# Fifteen trials of a nanobody against a DUF1579 domain-containing protein

The target is a DUF1579 domain-containing protein from unclassified Streptomyces.

Target sequence: MNDFDFFLGDWDVANRWLADFLDPDSGWEEFPGTSRATRHFGGAASVDEIEFPTKGSGGMTLRLYDPQLEQWTLNWASRRTGTLFAPVAGRFEAGTGRGVFEGEDTYGGKAVLVRFVWSRTDTGSPRWEQFFSADEGASWVHNWTMDFTRRAAAE

Starting nanobody, each chain numbered sequentially as shown: QVQLQESGGGLVQPGGSLRLSCAASGSISSLNTVGWYRQVPGKERELVATITSNGGTNFADSARGRFTISRGNAKNTVYLQMNNLKPEDTAVYYCWSRFFGPGSEETWGQGTQVTVSS

Predicted structure:
């Protein structure tokens, strides 16, 4: 399994973060991040630690491949809480450099659907995006982008 | 862990004022986006006001012009100043904060009752 091998290594992260995750006109905030990603289980697991130094925050994502369902779960662990959050699940589409992962959450007391999109994974400059839907998938608000730039090779 | 604690609720006459406080406890030096939501029994929580880490503010239409939101000198405290209160403002008021994590990384206070009646 090599679906997340593109992400192995050290990255500078450019964040664009929407001020209200359900209001596309609420304005964007930009801030830097860093990520260090490793592979495990022969590529059936991927882990990164991400930091947002200007925000004093960060966490880890544990990505696990389920061979029976032929899908990944992406599991956020917050440094703030020391707990795992509800996963999103999905897969990469072969030959596209793109994967879509979906789950459920709450935001401000409302049920929302969550979508993560990994894209540009075949370019050396991958992108992660987050979308919320508060109307059961009828419409989606793009509310977070991470653009990754590889740092000098770290071993 | 970060915990949010509200104070300043109570009973007030129509036209009166209250100042709600939200204090974060724990090891953070400042809050990110902080907001106030309110809930009337049997209804969904509704947003009242937010303040971002860079000081940008946003208000629900029902609060605009009557309420202000500000950060305290210690960056772990946020205030909601509520003026010209109306019976419709009666609700439990919750402090809410967002954090920088995928999905909806958020936390809530326990709530403080505001009652506006004669």
């Amino acid at each position: 399994m090599n679906d997340f091998d593109f992400f192995l290594g050290d990255w500078d992260v450019a964040n664009r973060w929407l001020a209200d995750f359900l209001d596309p006109d609420s304005g964007w905030e930009e801030f830097p991040g860093t990520s260090r990603a490793t592979r495990h289980f022969g590529g059936a697991a991927s882990v990164d630690e991400i930091e947002f130094p200007t925000k004093g925050s960060g966490g880890m994502t544990l990505r696990l491949y389920d061979p029976q369902l032929e899908q990944w779960t992406l599991n956020w662990a917050s440094r703030r809480t020391g707990t795992l959050f509800a996963p999103v699940a999905g897969r990469f589409e072969a030959g596209t450099g793109r994967g879509v992962f979906e789950g459920e959450d709450t935001y401000g007391g409302k049920a929302v659907l969550v979508r993560f999109v990994w894209s540009r994974t075949d370019t050396g400059s991958p992108r992660w995006e987050q979308f919320f839907s508060a109307d059961e998938g009828a419409s989606w608000v793009h509310n977070w982008t991470m653009d990754f730039t590889r740092r000098a090779a770290a071993e | 862990q970060v915990q949010l604690q509200e104070s300043g609720g109570g009973l007030v006459q129509p036209g009166g004022s209250l100042r709600l406080s939200c204090a974060a406890s724990g090891s953070i030096s400042s809050l990110n986006t902080v907001g106030w939501y309110r809930q009337v029994p049997g209804k969904e929580r509704e947003l009242v006001a937010t303040i971002t880490s860079n000081g940008g503010t946003n208000f629900a239409d029902s609060a605009r012009g009557r309420f202000t939101i500000s950060r305290g000198n210690a960056k772990n405290t946020v205030y909601l100043q509520m003026n010209n209160l109306k019976p419709e403002d009666t609700a439990v008021y919750y402090c809410w904060s967002r954090f920088f994590g995928p999905g909806s990384e958020e936390t809530w206070g326990q709530g403080t009752q505001v009652t506006v009646s004669s």

Both the structures and the direction of every change in binding described here were computed, and no measurement has confirmed them.

## Trial 1: S104K/E105T

The starting nanobody was the first baseline, and this trial changed two neighbors in its CDR3 loop. In the baseline, the backbone of S104 hydrogen-bonded to target D105, while its side chain hydrogen-bonded to the backbone of T106 and lay against Y107. Beside it, E105 formed a salt bridge with target R80, hydrogen-bonded to W76 and S78, and rested against R80 and F85. The edit put a long, positive lysine at 104 and a short, neutral threonine at 105.

The S104K/E105T variant looked like a much worse binder than the baseline, by prediction, so the baseline stood. The modelled placement of the new side chains was too uncertain to read contacts from. One likely factor is charge: threonine has none, so it cannot replace the salt bridge to R80. The trial does not separate the two edits.

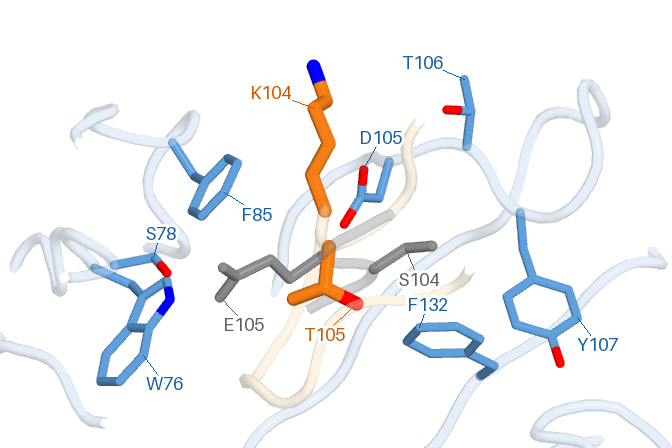
S104K/E105T, with the old side chains in gray, the new ones in orange and target residues, including D105, T106 and Y107, in blue. The close-ups each come from a single predicted structure, whose polar contacts are dashed; the text counts only contacts that most of the models share.

## Trial 2: F99N/G101M

Next came two more CDR3 positions. F99 stacked its ring against target R80. G101, which has no side chain, made only slight contact with W76 and W144. The edit placed a small polar asparagine at 99 and a flexible, greasy methionine at 101.

The interaction made by the F99N/G101M variant was predicted to lose strength against the baseline, which was kept. N99 still lay against R80, and M101 reached W76, S78 and F85. Elsewhere, binder N54 gained a hydrogen bond to E29 and E106 came to rest on Y107, but E105 lost its hydrogen bond to W76. Perhaps the greasy contacts of M101 did not make up for that lost polar one, though the contacts alone don't settle it.

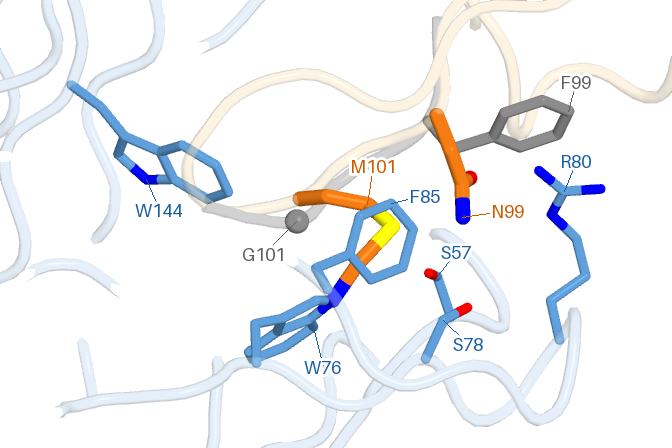
F99N/G101M, shown with target residues W76, S78, R80 and F85 among others.

## Trial 3: S53K/E106L

This trial paired a CDR2 position with one in CDR3. S53 hydrogen-bonded to target E29, and the side chain of E106 hydrogen-bonded to the backbone of G108. The edit made 53 a lysine and 106 a leucine.

On the log for S53K/E106L: binder likely much looser than the baseline, as computed. The baseline therefore carried on unchanged. No contacts could be read with confidence for either new residue. Leucine's side chain cannot hydrogen-bond, so the E106 link to G108 would have to go. Lysine's charge is opposite to that of E29, so charge at that spot offers no ready explanation. The pair was not tested apart.

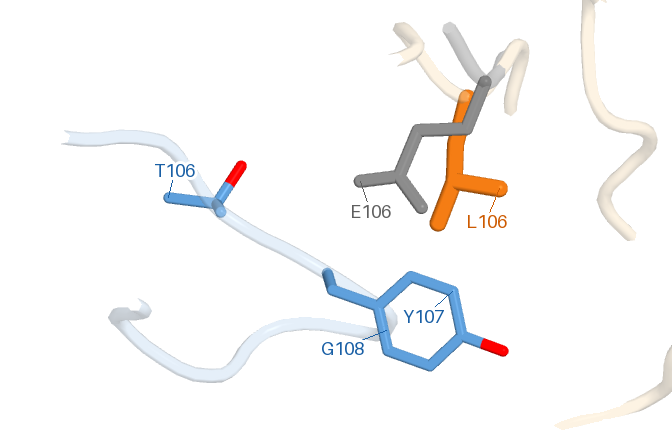
E106L, with the variant laid onto the earlier design's pose, near target residues T106, Y107 and G108.

## Trial 4: F100R/P102T

Two greasy CDR3 residues changed here. F100 sat among target W17, F31, F52 and K55, and P102 among W76, F116, W128 and W144. The edit introduced a charged arginine at 100 and a polar threonine at 102.

With F100R/P102T, the predicted association of this binder with the target seemed to deteriorate badly, and the baseline stayed. The new side chains had no dependable placement. A plausible reason is that arginine brings a positive charge to a largely aromatic patch that already holds the positive K55. How much threonine contributed is unknown.

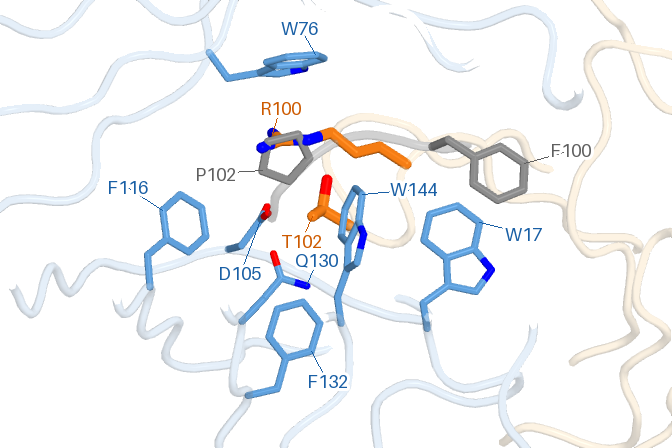
F100R/P102T, shown with target residues W17, W76, F116 and W144 among others.

## Trial 5: S104Y

Position 104 returned, this time alone. The baseline serine still had its backbone hydrogen bond to D105, its side-chain hydrogen bond to the backbone of T106, and its contact with Y107. The edit replaced it with tyrosine, which also carries a hydroxyl but on a large aromatic ring.

The S104Y variant looked like a much worse binder than the baseline in the prediction, so serine remained. Again the modelled pose was too unsure to list contacts. With a hydroxyl present in both residues, size is the likelier problem: the ring may not fit where serine did.

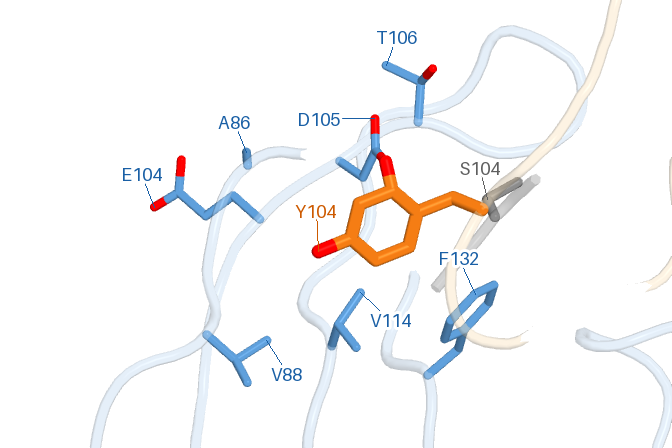
S104Y, shown with target residues D105, T106 and F132 among others.

## Trial 6: N32H

The next edit moved to CDR1. N32 only grazed target W17. Histidine in its place offered a larger, aromatic side chain that can still hydrogen-bond.

The interaction made by the N32H variant was predicted to gain strength over the baseline, and H32 was carried forward into a new one. H32 lay against W17 and A19 and hydrogen-bonded to E29, and the backbone of S104 gained a hydrogen bond to R80. The likely reason is that histidine combined ring contact with W17 and a polar link to E29.

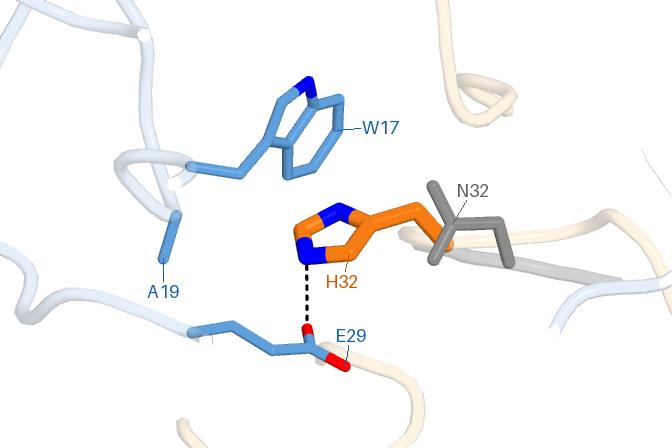
N32H, shown with target residues W17, A19 and E29.

## Trial 7: G101W/S104L

From the H32 baseline, two CDR3 positions changed. G101 made slight contact with W17, F21 and W144. S104 was now more deeply engaged: its backbone hydrogen-bonded to R80, D105 and T106, its side chain to D105 and T106, and it also touched F85. The edit put tryptophan at 101 and leucine at 104.

On the log for G101W/S104L: binder likely far looser than the baseline, by computation. The baseline held. W101 settled against F116, Q130 and W144, but L104 made only light contact with F85, D105 and T106. R98 also lost its contact with W17 and its hydrogen bond to the backbone of A19. Leucine cannot supply the side-chain hydrogen bonds that serine made, which probably outweighed the new tryptophan contacts.

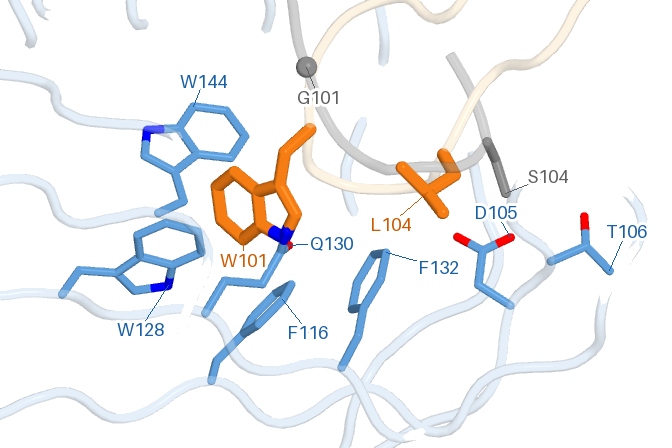
G101W/S104L, shown with target residues D105, T106, F116 and W144 among others.

## Trial 8: T52P/G103N

T52 in CDR2 just met target A19, and G103 in CDR3 hydrogen-bonded through its backbone to D105. The edit gave 52 a rigid proline and gave 103 a polar side chain, asparagine.

With T52P/G103N, the predicted association of this binder with the target seemed to deteriorate, and neither edit was kept. P52 rested on A19, while N103 touched F85 and its side chain hydrogen-bonded to the backbone of A86. P102 also gained contact with W128 and W144. Against that, S104 lost its backbone hydrogen bond to R80, its contact with F85 and a hydrogen bond to D105. The added bulk at 103 may have disturbed its neighbor S104.

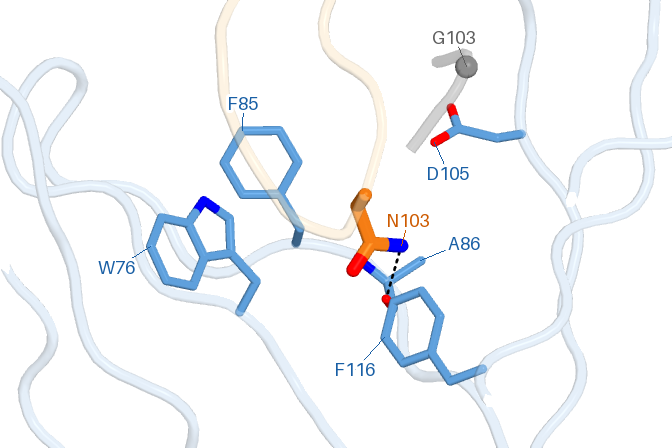
G103N, with the old binder laid onto the new pose, near target residues F85, A86 and D105 among others.

## Trial 9: P102Y/S104N

P102 lay against target W76 in this baseline, and S104 had its dense set of hydrogen bonds to R80, D105 and T106. The edit brought in tyrosine at 102 and asparagine, a somewhat larger polar residue, at 104.

The P102Y/S104N variant looked like a worse binder than the baseline, again as a prediction, so the baseline remained. Y102 spread over W76, W128, W144 and M146. N104 kept a backbone hydrogen bond to D105 and a side-chain one to the backbone of T106, but lost the link to R80 and the contact with F85. It seems the wider aromatic contact did not repay the thinner bonding at 104, though the edits came together.

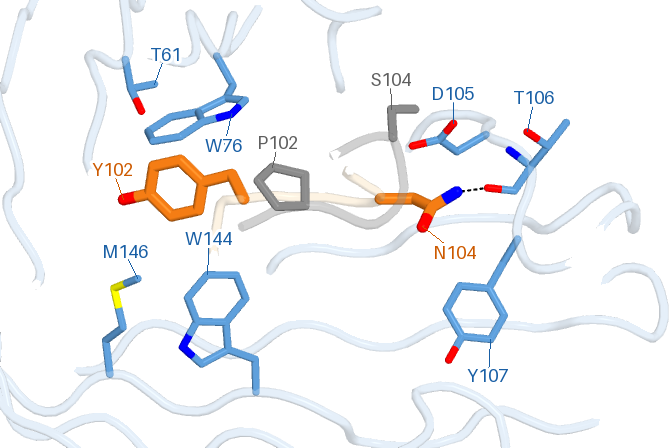
P102Y/S104N, shown with target residues W76, D105, T106 and W144 among others.

## Trial 10: G103S

Position 103 was then changed alone. The baseline glycine contributed a backbone hydrogen bond to D105. Serine added just a small hydroxyl-bearing side chain.

The interaction made by the G103S variant was predicted to lose strength against the baseline, and glycine stayed. S103 made only faint contact with D105, F116 and Q130. Its neighbor S104 lost backbone hydrogen bonds to R80 and T106, and H32 no longer touched A19. Even a small side chain may be more than this spot accommodates.

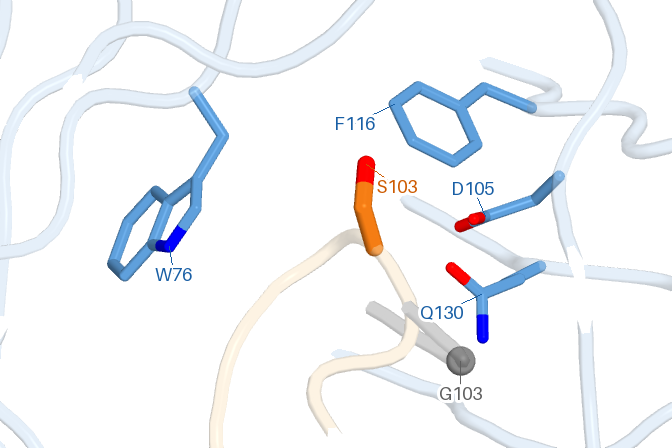
G103S, with the old binder laid onto the new pose, near target residues W76, D105, F116 and Q130.

## Trial 11: N54D/G101L

In CDR2, the neutral N54 skimmed target E29. In CDR3, G101 still had only its slight contacts with W17, F21 and W144. The edit made 54 a negative aspartate and 101 a greasy leucine.

On the log for N54D/G101L: binder likely much looser than the baseline, on the computed evidence. The baseline was retained. L101 touched F52 and W76, and F100 and P102 both reached W144. But D54 pressed against E29, and elsewhere W96 lost G108 and the backbone of G103 lost D105. Repulsion between two negative charges, D54 and E29, is a likely contributor; the share due to leucine is unresolved.

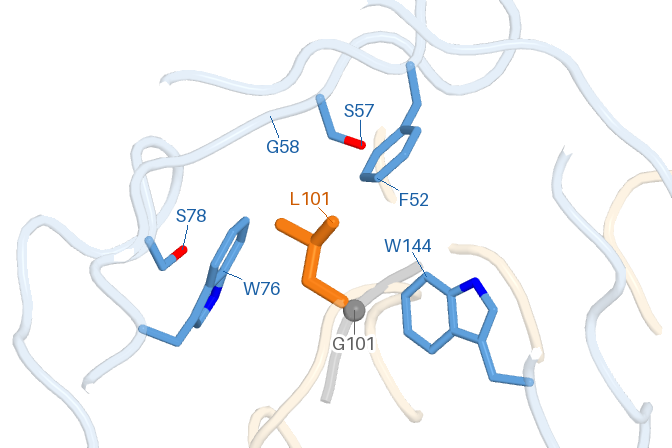
G101L, shown with target residues F52, W76 and W144 among others.

## Trial 12: G101S/S104R

Here G101, with its slight contacts, became serine, and S104, with its many hydrogen bonds, became arginine. Arginine's positive charge is opposite to that of the nearby target D105.

With G101S/S104R, the predicted association of this binder with the target seemed to deteriorate sharply, and the baseline went on. S101 rested on W76, and R104 did form a salt bridge with D105. P102 also gained F116 and W128. Yet the hydrogen bonds of S104 were gone, along with the G103 backbone bond to D105. One salt bridge probably could not replace that network.

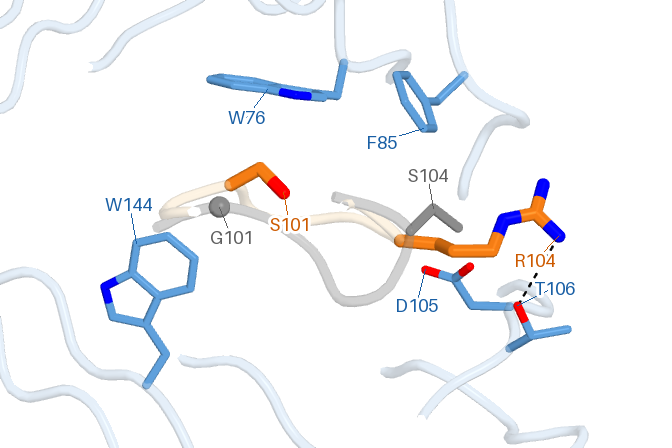
G101S/S104R, shown with target residues W76, D105 and T106 among others.

## Trial 13: G101Y/S104R

The same arginine at 104 was now joined by tyrosine at 101. The old residues were as before: G101 lightly placed, S104 hydrogen-bonded to R80, D105 and T106.

The G101Y/S104R variant looked like a far worse binder than the baseline, according to the prediction, which left the baseline in place. No trustworthy contacts emerged for either residue. Both replacements are much larger than the originals, so crowding is a fair guess, but the two effects cannot be separated.

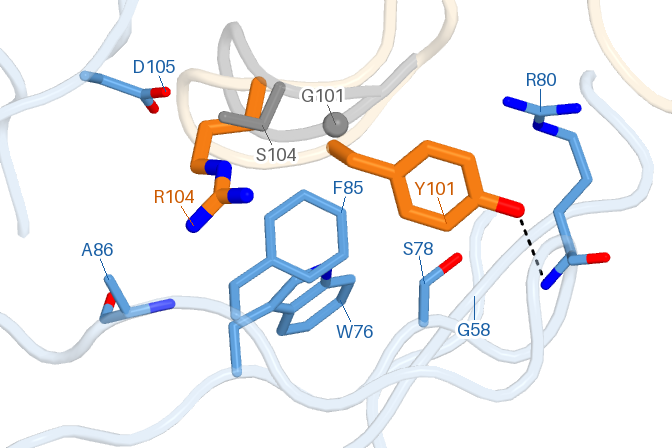
G101Y/S104R, shown with target residues W76, R80, F85 and D105 among others.

## Trial 14: H32A/G101D

This trial revisited H32, which touched W17 and A19 and hydrogen-bonded to E29, and G101, still only lightly in contact. The edit cut 32 back to a small alanine and gave 101 a negative aspartate.

The interaction made by the H32A/G101D variant was predicted to gain strength over the baseline, so A32 and D101 both went into the new one. A32 kept W17 but gave up A19 and E29. D101 formed a salt bridge with R80, hydrogen-bonded to W76 and also touched F85. T52 moved onto A19, and N54 onto E29. The opposite charges of D101 and R80 are the likeliest source of the gain, although alanine was not tested by itself.

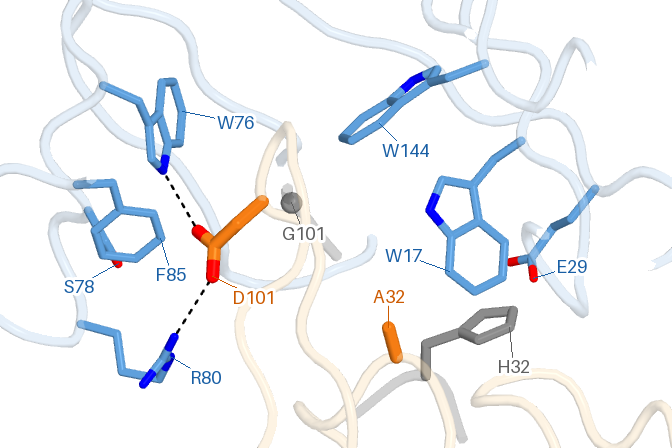
H32A/G101D, shown with target residues W17, E29, W76 and R80 among others.

## Trial 15: L31I/T33A

The last trial flanked position 32 in CDR1. L31 had no steady contact with the target, and T33 only brushed W17 and A19. The edit swapped leucine for the similarly greasy isoleucine and threonine for the smaller, nonpolar alanine.

On the log for L31I/T33A: binder likely tighter than the baseline, as predicted. Both edits were adopted. Neither I31 nor A33 held a steady target contact. Elsewhere, S30 came to rest on R80 and D101 gained a hydrogen bond to S78, while S53 lost one to K55. These small shifts don't clearly explain the gain.

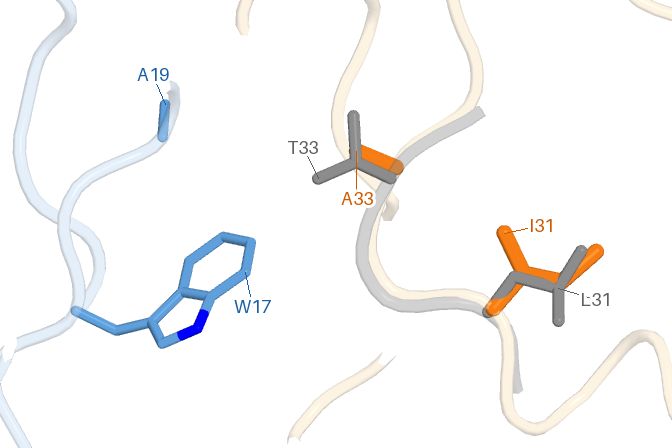
L31I/T33A, shown with target residues W17 and A19.

The best design overall is thus the one from this last trial. It differs from the start by L31I, N32A, T33A and G101D, and is predicted to bind far better than the starting nanobody.

Final sequence: QVQLQESGGGLVQPGGSLRLSCAASGSISSIAAVGWYRQVPGKERELVATITSNGGTNFADSARGRFTISRGNAKNTVYLQMNNLKPEDTAVYYCWSRFFDPGSEETWGQGTQVTVSS

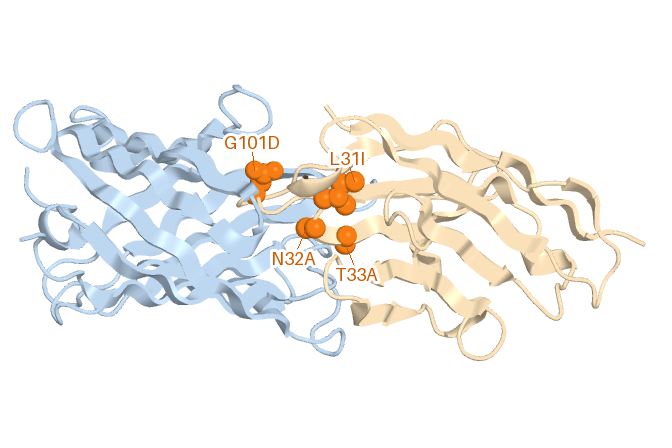
The whole final complex, with the target in pale blue, the binder in pale orange and the side chains that differ from the start as orange spheres.

## What this target wants from a binder

The predictions favor a CDR3 that carries most of the interface. At 104 they favor serine, small and able to hydrogen-bond to D105 and T106: tyrosine alone was much worse, and lysine, leucine, asparagine and arginine all lost in pairs. At 103 they favor glycine, since serine alone was worse and asparagine lost in a pair.

Position 101 faces W76 and R80. Aspartate came with a gain there, while methionine, tryptophan, leucine, serine and tyrosine all came with losses, each alongside another edit. A negative charge reaching R80 is the best-supported choice. E105 and E106 are worth keeping too, though each was tested only in a pair.

F100 and P102 fill aromatic ground, and the predictions favor leaving them greasy and compact, with the same caveat about pairs. R98, never edited, bonds to the backbone of L18 and A19 in the final model.

In CDR1, position 32 needs contact with W17. Histidine helped by itself, and alanine served once D101 was present. In CDR2, a neutral residue at 54 suits E29, and a negative one is best avoided.